# Tuning a minibinder against a type I restriction-modification specificity protein

The target was a protein from the Terrabacteria group that contains a type I restriction-modification DNA specificity domain. Its binding site combined a long helical stretch, where leucines and phenylalanines lie among polar and charged residues, with a loop near the N-terminus.

Target sequence: MPEVRFPGFTAPWEQRKLGDFGKVAMNKRIFKNQTSDEGDVPFYKIGTFGGVADSYITKELFEEYKLKYPYPRKGDLLISASGSIGRVIEYSGKDEYFQDSNIVWLDHDNRLDNSFLKQFYNIIKWQGLEGSTIKRLYNKNILATKIDVPSISEQLRIGDFFQQFDSLIALQQRRIEHLELLKKGLLQQMFV

The binder was an 83-residue miniprotein that met this site with three helices.

Starting design: MSEEEITEGLRNWPNTTLESKAETVFAVLDELYKELKEEKKETKKKGDSKKDKKKIKQIDEQLRLINEIKKELKIIYDYAMSR

Structure prediction before any mutation:
């Protein structure tokens, strides 16, 4: 039961799994002989994801693969499946390519809004990671993750509010610890 | 509310009342707003460099965001406390 809610929303949130809304998608594999140390399109691997690329593919290869194979849309939430497991970065729409299997996204229908889903990813624990000597987030772990979901209108309302909060955090230099703790607390109050 | 009280309230969040959570929320935002207003005043005193003008624009955006966030939080907490 959430402690707080925007006025005008009364329907219970529905418990679902991420797999109810879509499938895990990834880019088509890039082989080492298709890359170079410099070039047109950055190719992000697990070690460079969220930072500065050290590997590139040609624009021609990028355009072919984008046309023929799965590719994220602006706003899709890219997830690290290894290394910093569960790290989430929103795809900006720039010409970029990502290492298959290690960087994935949920290719979901319109019953989920990415502004809401982004906030959910910030507060969840991923299913099924215990007990392995090799720590990896598998597609089945992502798809089995439970999520309580409100109407799309409520998702948009929540997403808009926390985007304003994230904008404030991005600009703030001095009180960032307090703002991050405050955001964490508000997410706990609002999410089922 | 003191800095120490704010920090303890944030760290002990699950065990605080709804009213105490609201007080902590607004205290954080009000203190930040006050600090930003002072920083803007100090930056204006130093001059009109390109860097100073950019800093003032960023402070103004933060002040606007705080006002919007406080408006939304008042709606949320007023509604929660009226139920």
């Amino acid at each position: 039961m959430p402690e707080v809610r925007f006025p005008g929303f009364t329907a219970p949130w529905e418990q679902r799994k991420l797999g109810d809304f879509g499938k895990v998608a990834m880019n088509k594999r890039i082989f080492k002989n298709q890359t170079s140390d410099e070039g047109d399109v950055p190719f992000y691997k697990i070690g460079t994801f969220g930072g500065v690329a050290d590997s590139y593919i040609t624009k021609e290869l990028f355009e072919e693969y984008k046309l023929k194979y799965p590719y994220p849309r602006k706003g899709d939430l890219l997830i690290s499946a290894s290394g910093s497991i569960g790290r989430v970065i929103e795809y900006s729409g720039k010409d970029e390519y990502f290492q298959d299997s290690n960087i994935v996204w949920l290719d979901h229908d319109n019953r989920l809004d990415n502004s809401f889903l982004k906030q959910f990813y910030n507060i969840i624990k991923w299913q099924g990671l215990e007990g392995s000597t090799i720590k990896r987030l598998y597609n089945k772990n992502i798809l089995a993750t439970k999520i309580d979901v409100p109407s799309i209108s409520e998702q948009l309302r929540i997403g808009d509010f926390f985007q304003q909060f994230d904008s404030l955090i991005a600009l703030q230099q001095r009180r960032i610890e307090h703002l991050e703790l405050l955001k964490k607390g508000l997410l706990q109050q609002m999410f089922v | 509310m003191s800095e120490e009280e704010i920090t303890e309230g944030l760290r002990n969040w699950p065990n605080t009342t709804l009213e105490s959570k609201a007080e902590t929320v607004f205290a954080v935002l009000d203190e930040l707003y006050k600090e930003l207003k002072e920083e803007k005043k100090e930056t204006k005193k130093k001059g009109d460099s390109k860097k100073d003008k950019k800093k003032i624009k960023q402070i103004d955006e933060q002040l606007r965001l705080i006002n919007e966030i406080k408006k939304e939080l008042k709606i949320i907490y007023d509604y929660a406390m009226s139920r």

Each round mutated the parent sequence, meaning the best design up to that point. All structures and binding changes were computed by a model, and none was measured.

## Round 1: E72D

Glu72, on binder helix 3, formed a salt bridge with target Arg157 and rested against Phe161. Shortening it to aspartate was predicted to diminish binding sharply, so the starting design remained the parent. Asp72 kept both contacts and added target Phe6, but it sat close to target Asp160, suggesting charge repulsion. Binder Leu32 also lost contact with target Arg175.

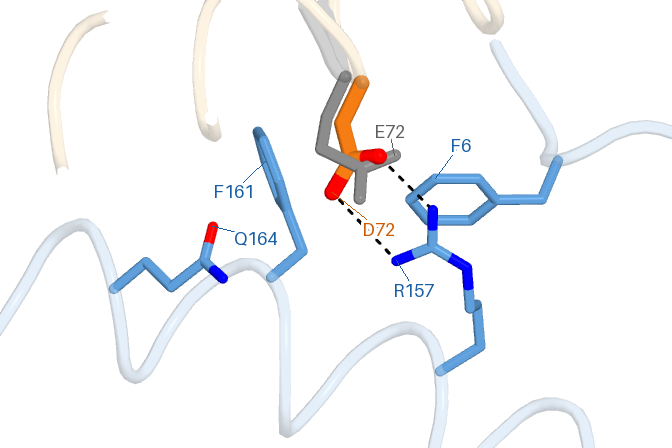
E72D, with the old side chain in gray, the new one in orange, and target Phe6, Arg157, Phe161 and Gln164 in blue. The close-ups each come from a single predicted structure, whose polar contacts are dashed; a bond that most other predictions lack is treated as absent in the text.

## Round 2: E39Q

On binder helix 2, Glu39 only grazed target Arg174. Its neutral counterpart, glutamine, was predicted to diminish binding greatly and was dropped. Gln39 had no consistent partner on the target. The contacts do not explain so large an effect, although longer-range attraction between glutamate and the target's arginines may have mattered.

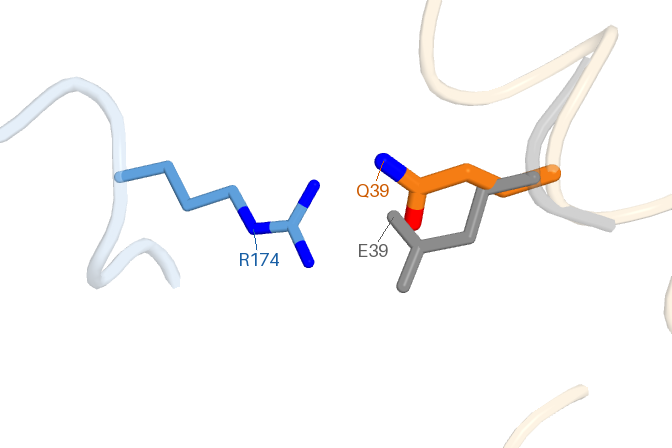
E39Q beside target Arg174.

## Round 3: E72S

Serine replaced binder Glu72, the partner of target Arg157 and Phe161. This was predicted to boost binding, and the variant became the parent sequence. Ser72 still touched Phe161 and exchanged the salt bridge for a hydrogen bond to Arg157. Taken with round 1, this suggests that a small, neutral side chain can engage the arginine without bringing negative charge toward target Asp160.

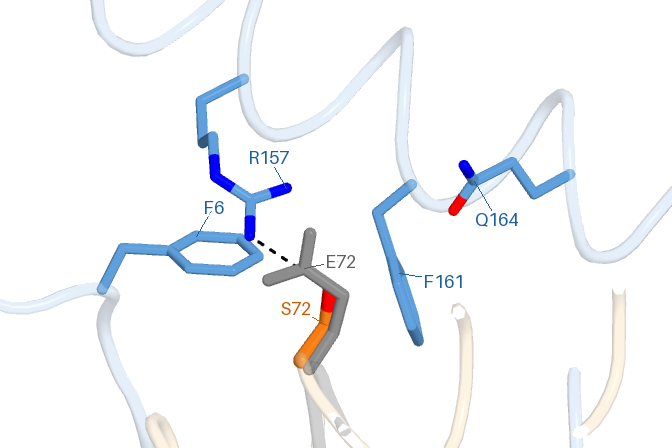
E72S with target Phe6, Arg157, Phe161 and Gln164.

## Round 4: E68S and I76V

Two residues on binder helix 3 changed: Glu68, which brushed target Gln164, and Ile76, which lay against Val4 and Phe6 in the target loop. The pair was predicted to boost binding, and both were carried forward. Ser68 hydrogen-bonded to Gln164, while Val76 kept the loop contacts and added target Met190. Either could have helped, and this round alone could not separate them.

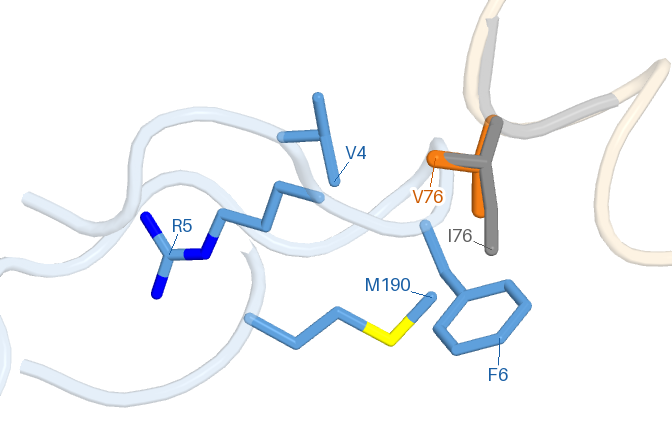
I76V among target Val4, Arg5, Phe6 and Met190.

## Round 5: V28E and E35R

On binder helix 2, Val28 touched target Leu182, and Glu35 formed a salt bridge with target Arg175. Mutating them to glutamate and arginine was predicted to diminish binding severely, so neither was kept. Glu28 left Leu182 and hydrogen-bonded to target His178, while Arg35 faced the like charge of Arg175. Binder Leu10 also lost target His178, and binder Val76 lost target Met190. Repulsion and poorer hydrophobic contact were both plausible causes.

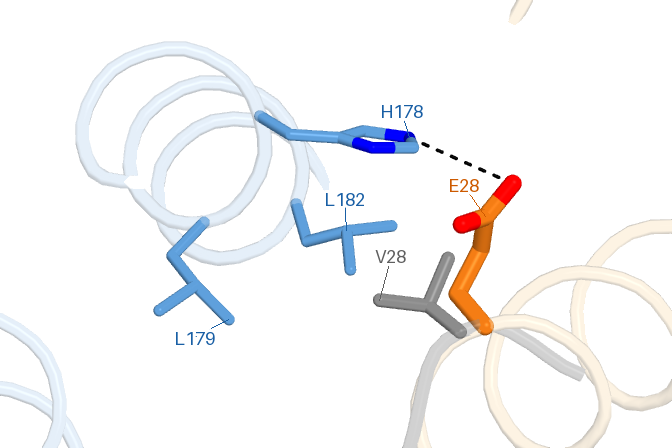
V28E with target His178, Leu179 and Leu182.

## Round 6: V76I

Binder Val76, nestled among target Val4, Phe6 and Met190, reverted to isoleucine. Predicted binding hardly moved, and valine stayed. Ile76 reached the same residues plus target Arg5. Because the two side chains appeared interchangeable, E68S probably supplied most of the gain in round 4.

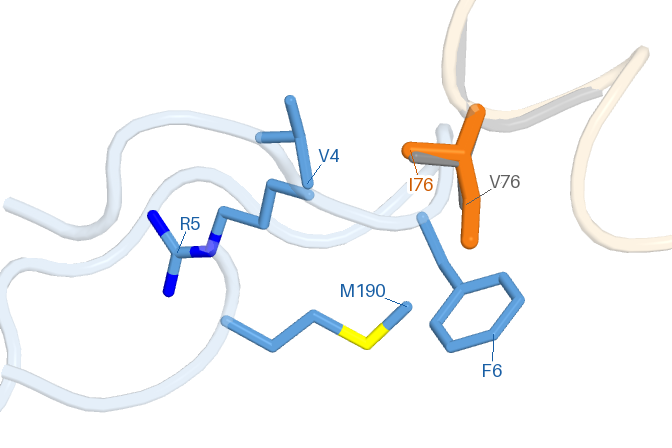
V76I alongside target Val4, Arg5, Phe6 and Met190.

## Round 7: V25S and Q58S

Val25, on binder helix 2, leaned on target Leu182, while Gln58, on helix 3, skimmed target Leu171. Turning both into serine was predicted to boost binding, giving a new parent sequence. Ser25 made only glancing contact with target Leu182 and Leu186, as did Ser58 with Leu171. Elsewhere, binder Trp13 gained target Leu186, and binder Val76 gained target Arg5. Smaller side chains may have let the surfaces settle together, but neither mutation was tested alone.

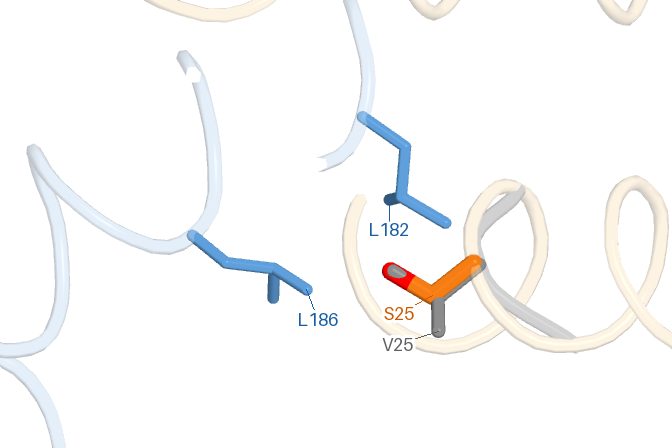
V25S near target Leu182 and Leu186.

## Round 8: T7I

Thr7, on binder helix 1, hydrogen-bonded to target His178. Isoleucine left predicted binding about the same and was not adopted. Ile7 lay against the histidine instead, so nonpolar contact may have compensated for the missing hydrogen bond.

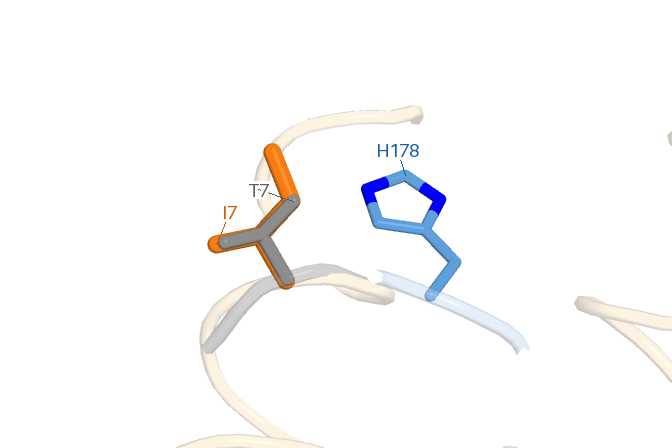
T7I next to target His178.

## Round 9: I75M

On binder helix 3, Ile75 sat against Pro7 of the target loop. Methionine was predicted neither to boost nor to diminish binding, and the parent stood. Met75 touched the same proline, which apparently accepted a flexible neighbor as readily as a branched one.

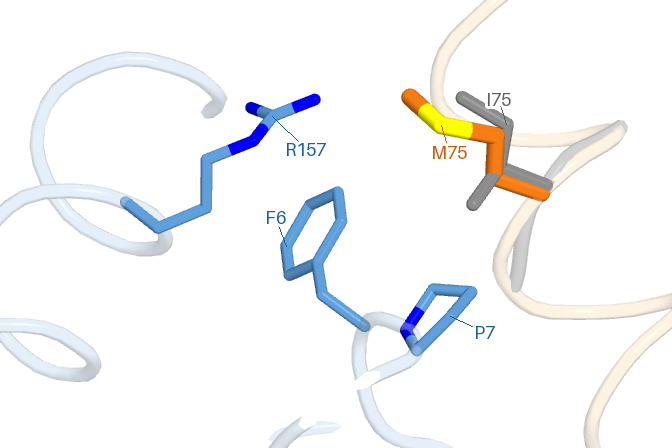
I75M with target Phe6, Pro7 and Arg157.

## Round 10: Y79Q

Tyr79, a turn farther along binder helix 3, also rested on target Pro7. Glutamine made little difference to predicted binding and was not retained. Gln79 kept the proline contact and hydrogen-bonded to the backbone of target Arg5, while binder Leu18 picked up target Glu3. These additions either counted for little or offset the loss of the ring.

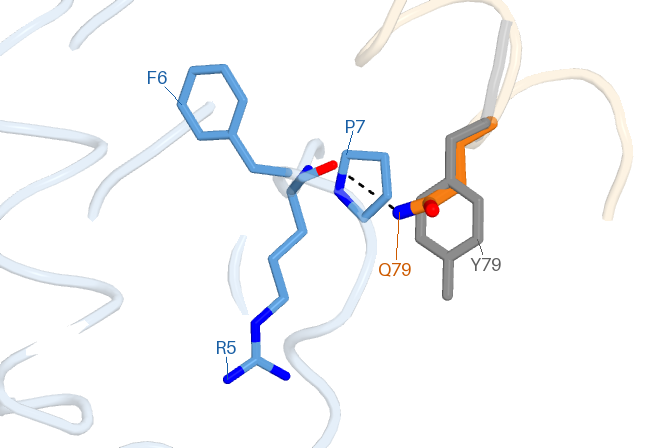
Y79Q beside target Arg5, Phe6 and Pro7.

## Round 11: Y79D

Aspartate then took the place of binder Tyr79 beside target Pro7. Predicted binding held steady, and the parent kept tyrosine. Even the short, charged Asp79 reached the proline, suggesting that the aromatic ring contributed little there.

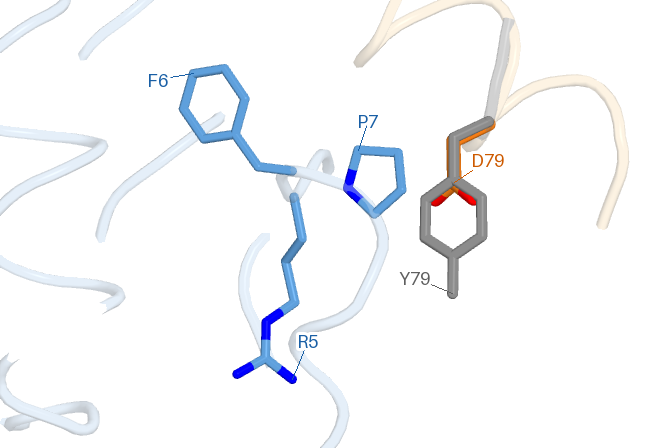
Y79D with target Arg5, Phe6 and Pro7.

## Round 12: W13V and K21Q

Trp13, on binder helix 1, spread across target Leu182, Gly185, Leu186 and Gln189 and hydrogen-bonded to the Gly185 backbone. Lys21, on binder helix 2, touched Gln189. Substituting valine and glutamine was predicted to diminish binding heavily, and the pair was discarded.

Val13 reached only Gly185, while Gln21 hydrogen-bonded to Gln189. New contacts from binder Leu18 to target Glu3 and binder Tyr77 to target Leu186 did not compensate. Glycine leaves room on a helix for a broad ring, so losing tryptophan was a likely cause, though K21Q may have contributed.

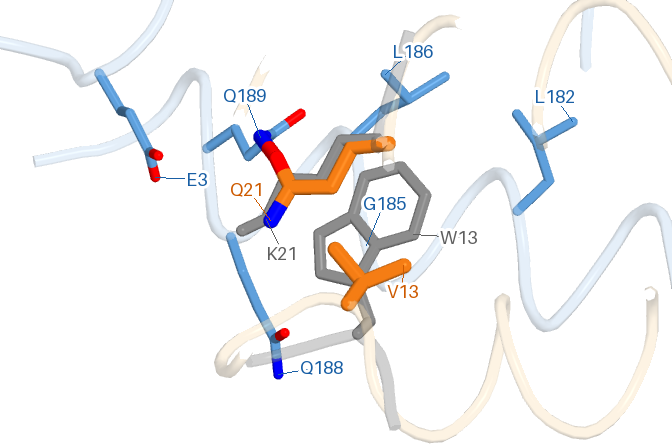
W13V and K21Q with target Glu3, Leu182, Gly185, Leu186, Gln188 and Gln189.

## Round 13: I69L and A80K

On binder helix 3, Ile69 fitted among target Phe161, Gln164, Phe165 and Leu168, and Ala80 just reached target Val4. Changing them to leucine and lysine was predicted to diminish binding, so the parent was unchanged. Lys80 contacted Val4 and hydrogen-bonded to the backbone of target Glu3. However, Leu69 lost Leu168, and binder Leu29 lost target Leu182. Leucine's different branching may have fitted less well, but its effect was not isolated.

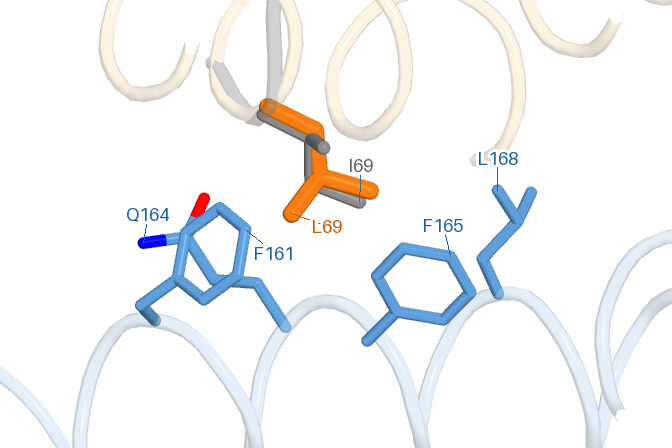
I69L among target Phe161, Gln164, Phe165 and Leu168.

## Round 14: V76D

Binder Val76, in contact with target Val4, Arg5 and Phe6, became aspartate. The mutation was predicted to diminish binding drastically and was rejected. The complex could not be modeled reliably, leaving no new contacts to interpret. Burying a charge against this largely nonpolar patch was probably costly.

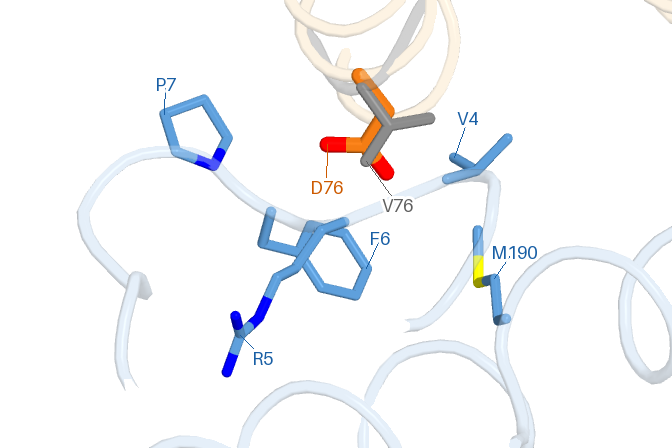
V76D with target Val4, Arg5, Phe6, Pro7 and Met190.

## Round 15: I75V

Binder Ile75, the neighbor of target Pro7, was trimmed to valine. With predicted binding essentially level, isoleucine stayed. Val75 still met the proline, although binder Val76 lost target Arg5. The extra methyl group of isoleucine seemed dispensable.

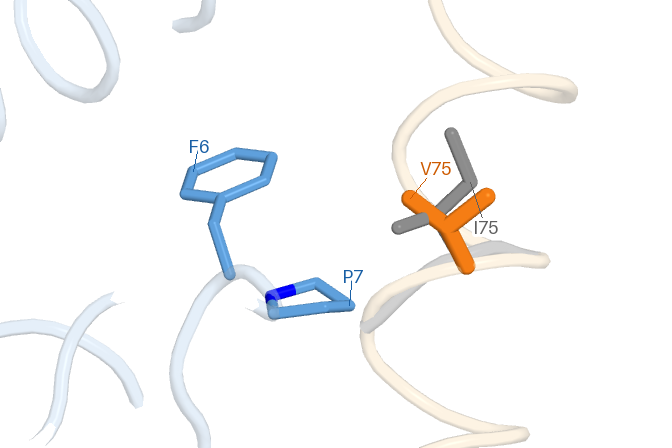
I75V near target Phe6 and Pro7.

## Round 16: V28L and I66F

Binder Val28 touched target Leu182, and Ile66, on binder helix 3, touched target Leu168. Enlarging them to leucine and phenylalanine produced no clear change in predicted binding, and neither was kept. Both held their partners, and Leu28 added target His178. Binder Glu31 gained a salt bridge to target Arg175, and binder Ala80 met target Val4. Meanwhile, binder Leu32 lost target Leu168 and Gln172, and binder Val76 lost target Arg5. Gains and losses may have canceled.

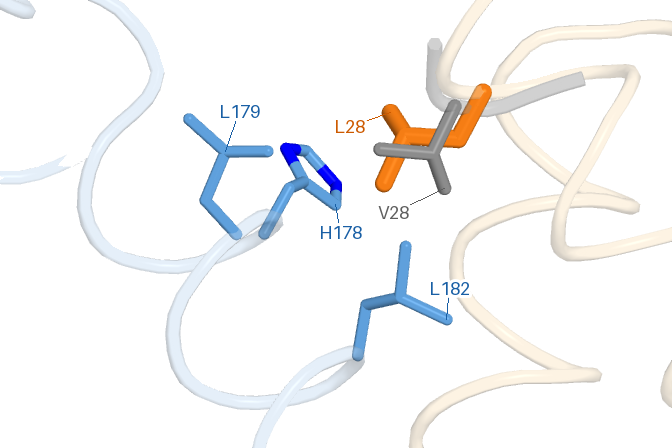
V28L alongside target His178, Leu179 and Leu182.

## Round 17: I75E and V76M

Binder Ile75 bordered target Pro7, while binder Val76 lay on target Val4, Arg5 and Phe6. Glutamate and methionine at these positions were predicted to leave binding much as it was, so the parent remained. Both kept those contacts, with Glu75 adding a salt bridge to target Arg157 and Met76 reaching target Met190. Binder Ala80 gained target Val4, but binder Leu29 lost target Leu182. The salt bridge may only have repaid the cost of stripping water from its charges.

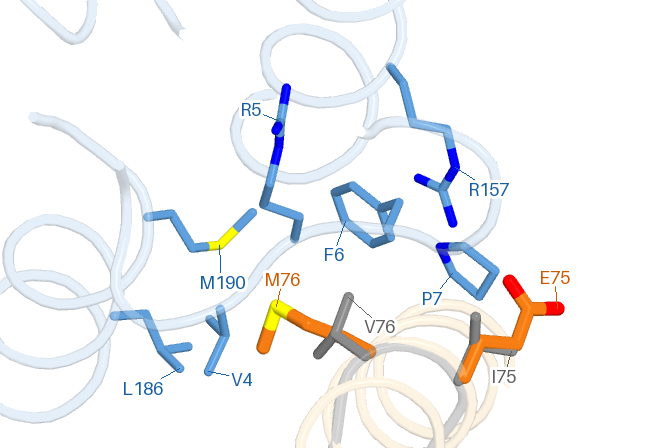
I75E and V76M with target Val4, Arg5, Phe6, Pro7, Arg157, Leu186 and Met190.

## Round 18: E61L and I69N

On binder helix 3, Glu61 ran alongside target Leu171, and Ile69 contacted target Phe161, Gln164, Phe165 and Leu168. Introducing leucine and asparagine was predicted to diminish binding steeply, and both were dropped. Leu61 found no stable partner, and Asn69 retained only Phe165. Binder Leu18 gained target Glu3, while binder Leu29 lost target Leu182. A polar amide probably suited the hydrophobic patch poorly, though E61L may have shared the blame.

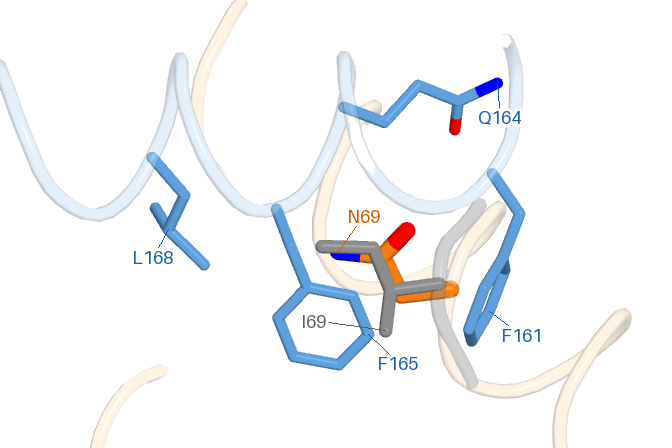
I69N with target Phe161, Gln164, Phe165 and Leu168.

## The best design and what the target wants

The best design came from round 7 and carried V25S, Q58S, E68S, E72S and I76V. Together, these mutations were predicted to boost binding greatly over the start, and the interface was modeled with confidence.

Final sequence: MSEEEITEGLRNWPNTTLESKAETSFAVLDELYKELKEEKKETKKKGDSKKDKKKIKSIDEQLRLINSIKKSLKIVYDYAMSR

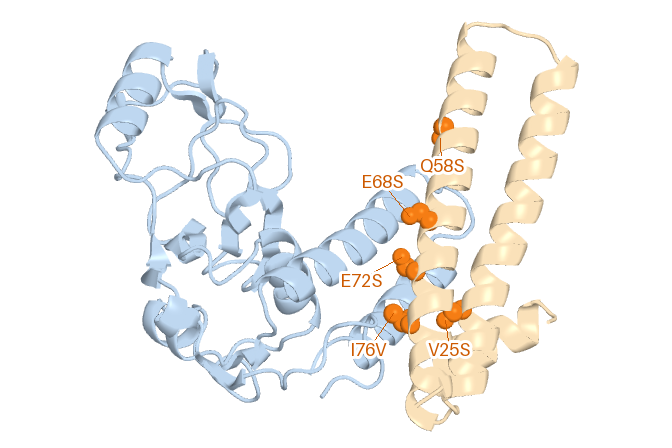
The final complex, with the target in pale blue, the binder in pale orange, and side chains that differ from the start as orange spheres.

The predictions favored a hydrophobic binder face along the target's helical stretch. Binder Leu10, Val28 and Leu29 covered target Leu182, while binder Leu32, Leu65, Ile66 and Ile69 surrounded target Leu168. Paired mutations pointed to keeping the large ring of binder Trp13, isoleucine at position 69 and a nonpolar residue at 28. Against the target loop, binder position 76 needed a hydrophobic side chain, with valine, isoleucine and methionine all tolerated.

Around that face, the predictions favored serine at binder positions 72 and probably 68, hydrogen-bonding to target Arg157 and Gln164, along with the serine pair at 25 and 58. They also supported keeping binder Glu39 and, less directly, Glu35 near target Arg174 and Arg175. Binder positions 7, 75 and 79 accepted every substitution tried.

The clearest things to avoid were aspartate at binder position 72 or 76 and neutralizing binder Glu39. Paired results also argued against shrinking the side chain at 13, placing a polar one at 69, or combining negative charge at 28 with positive charge at 35.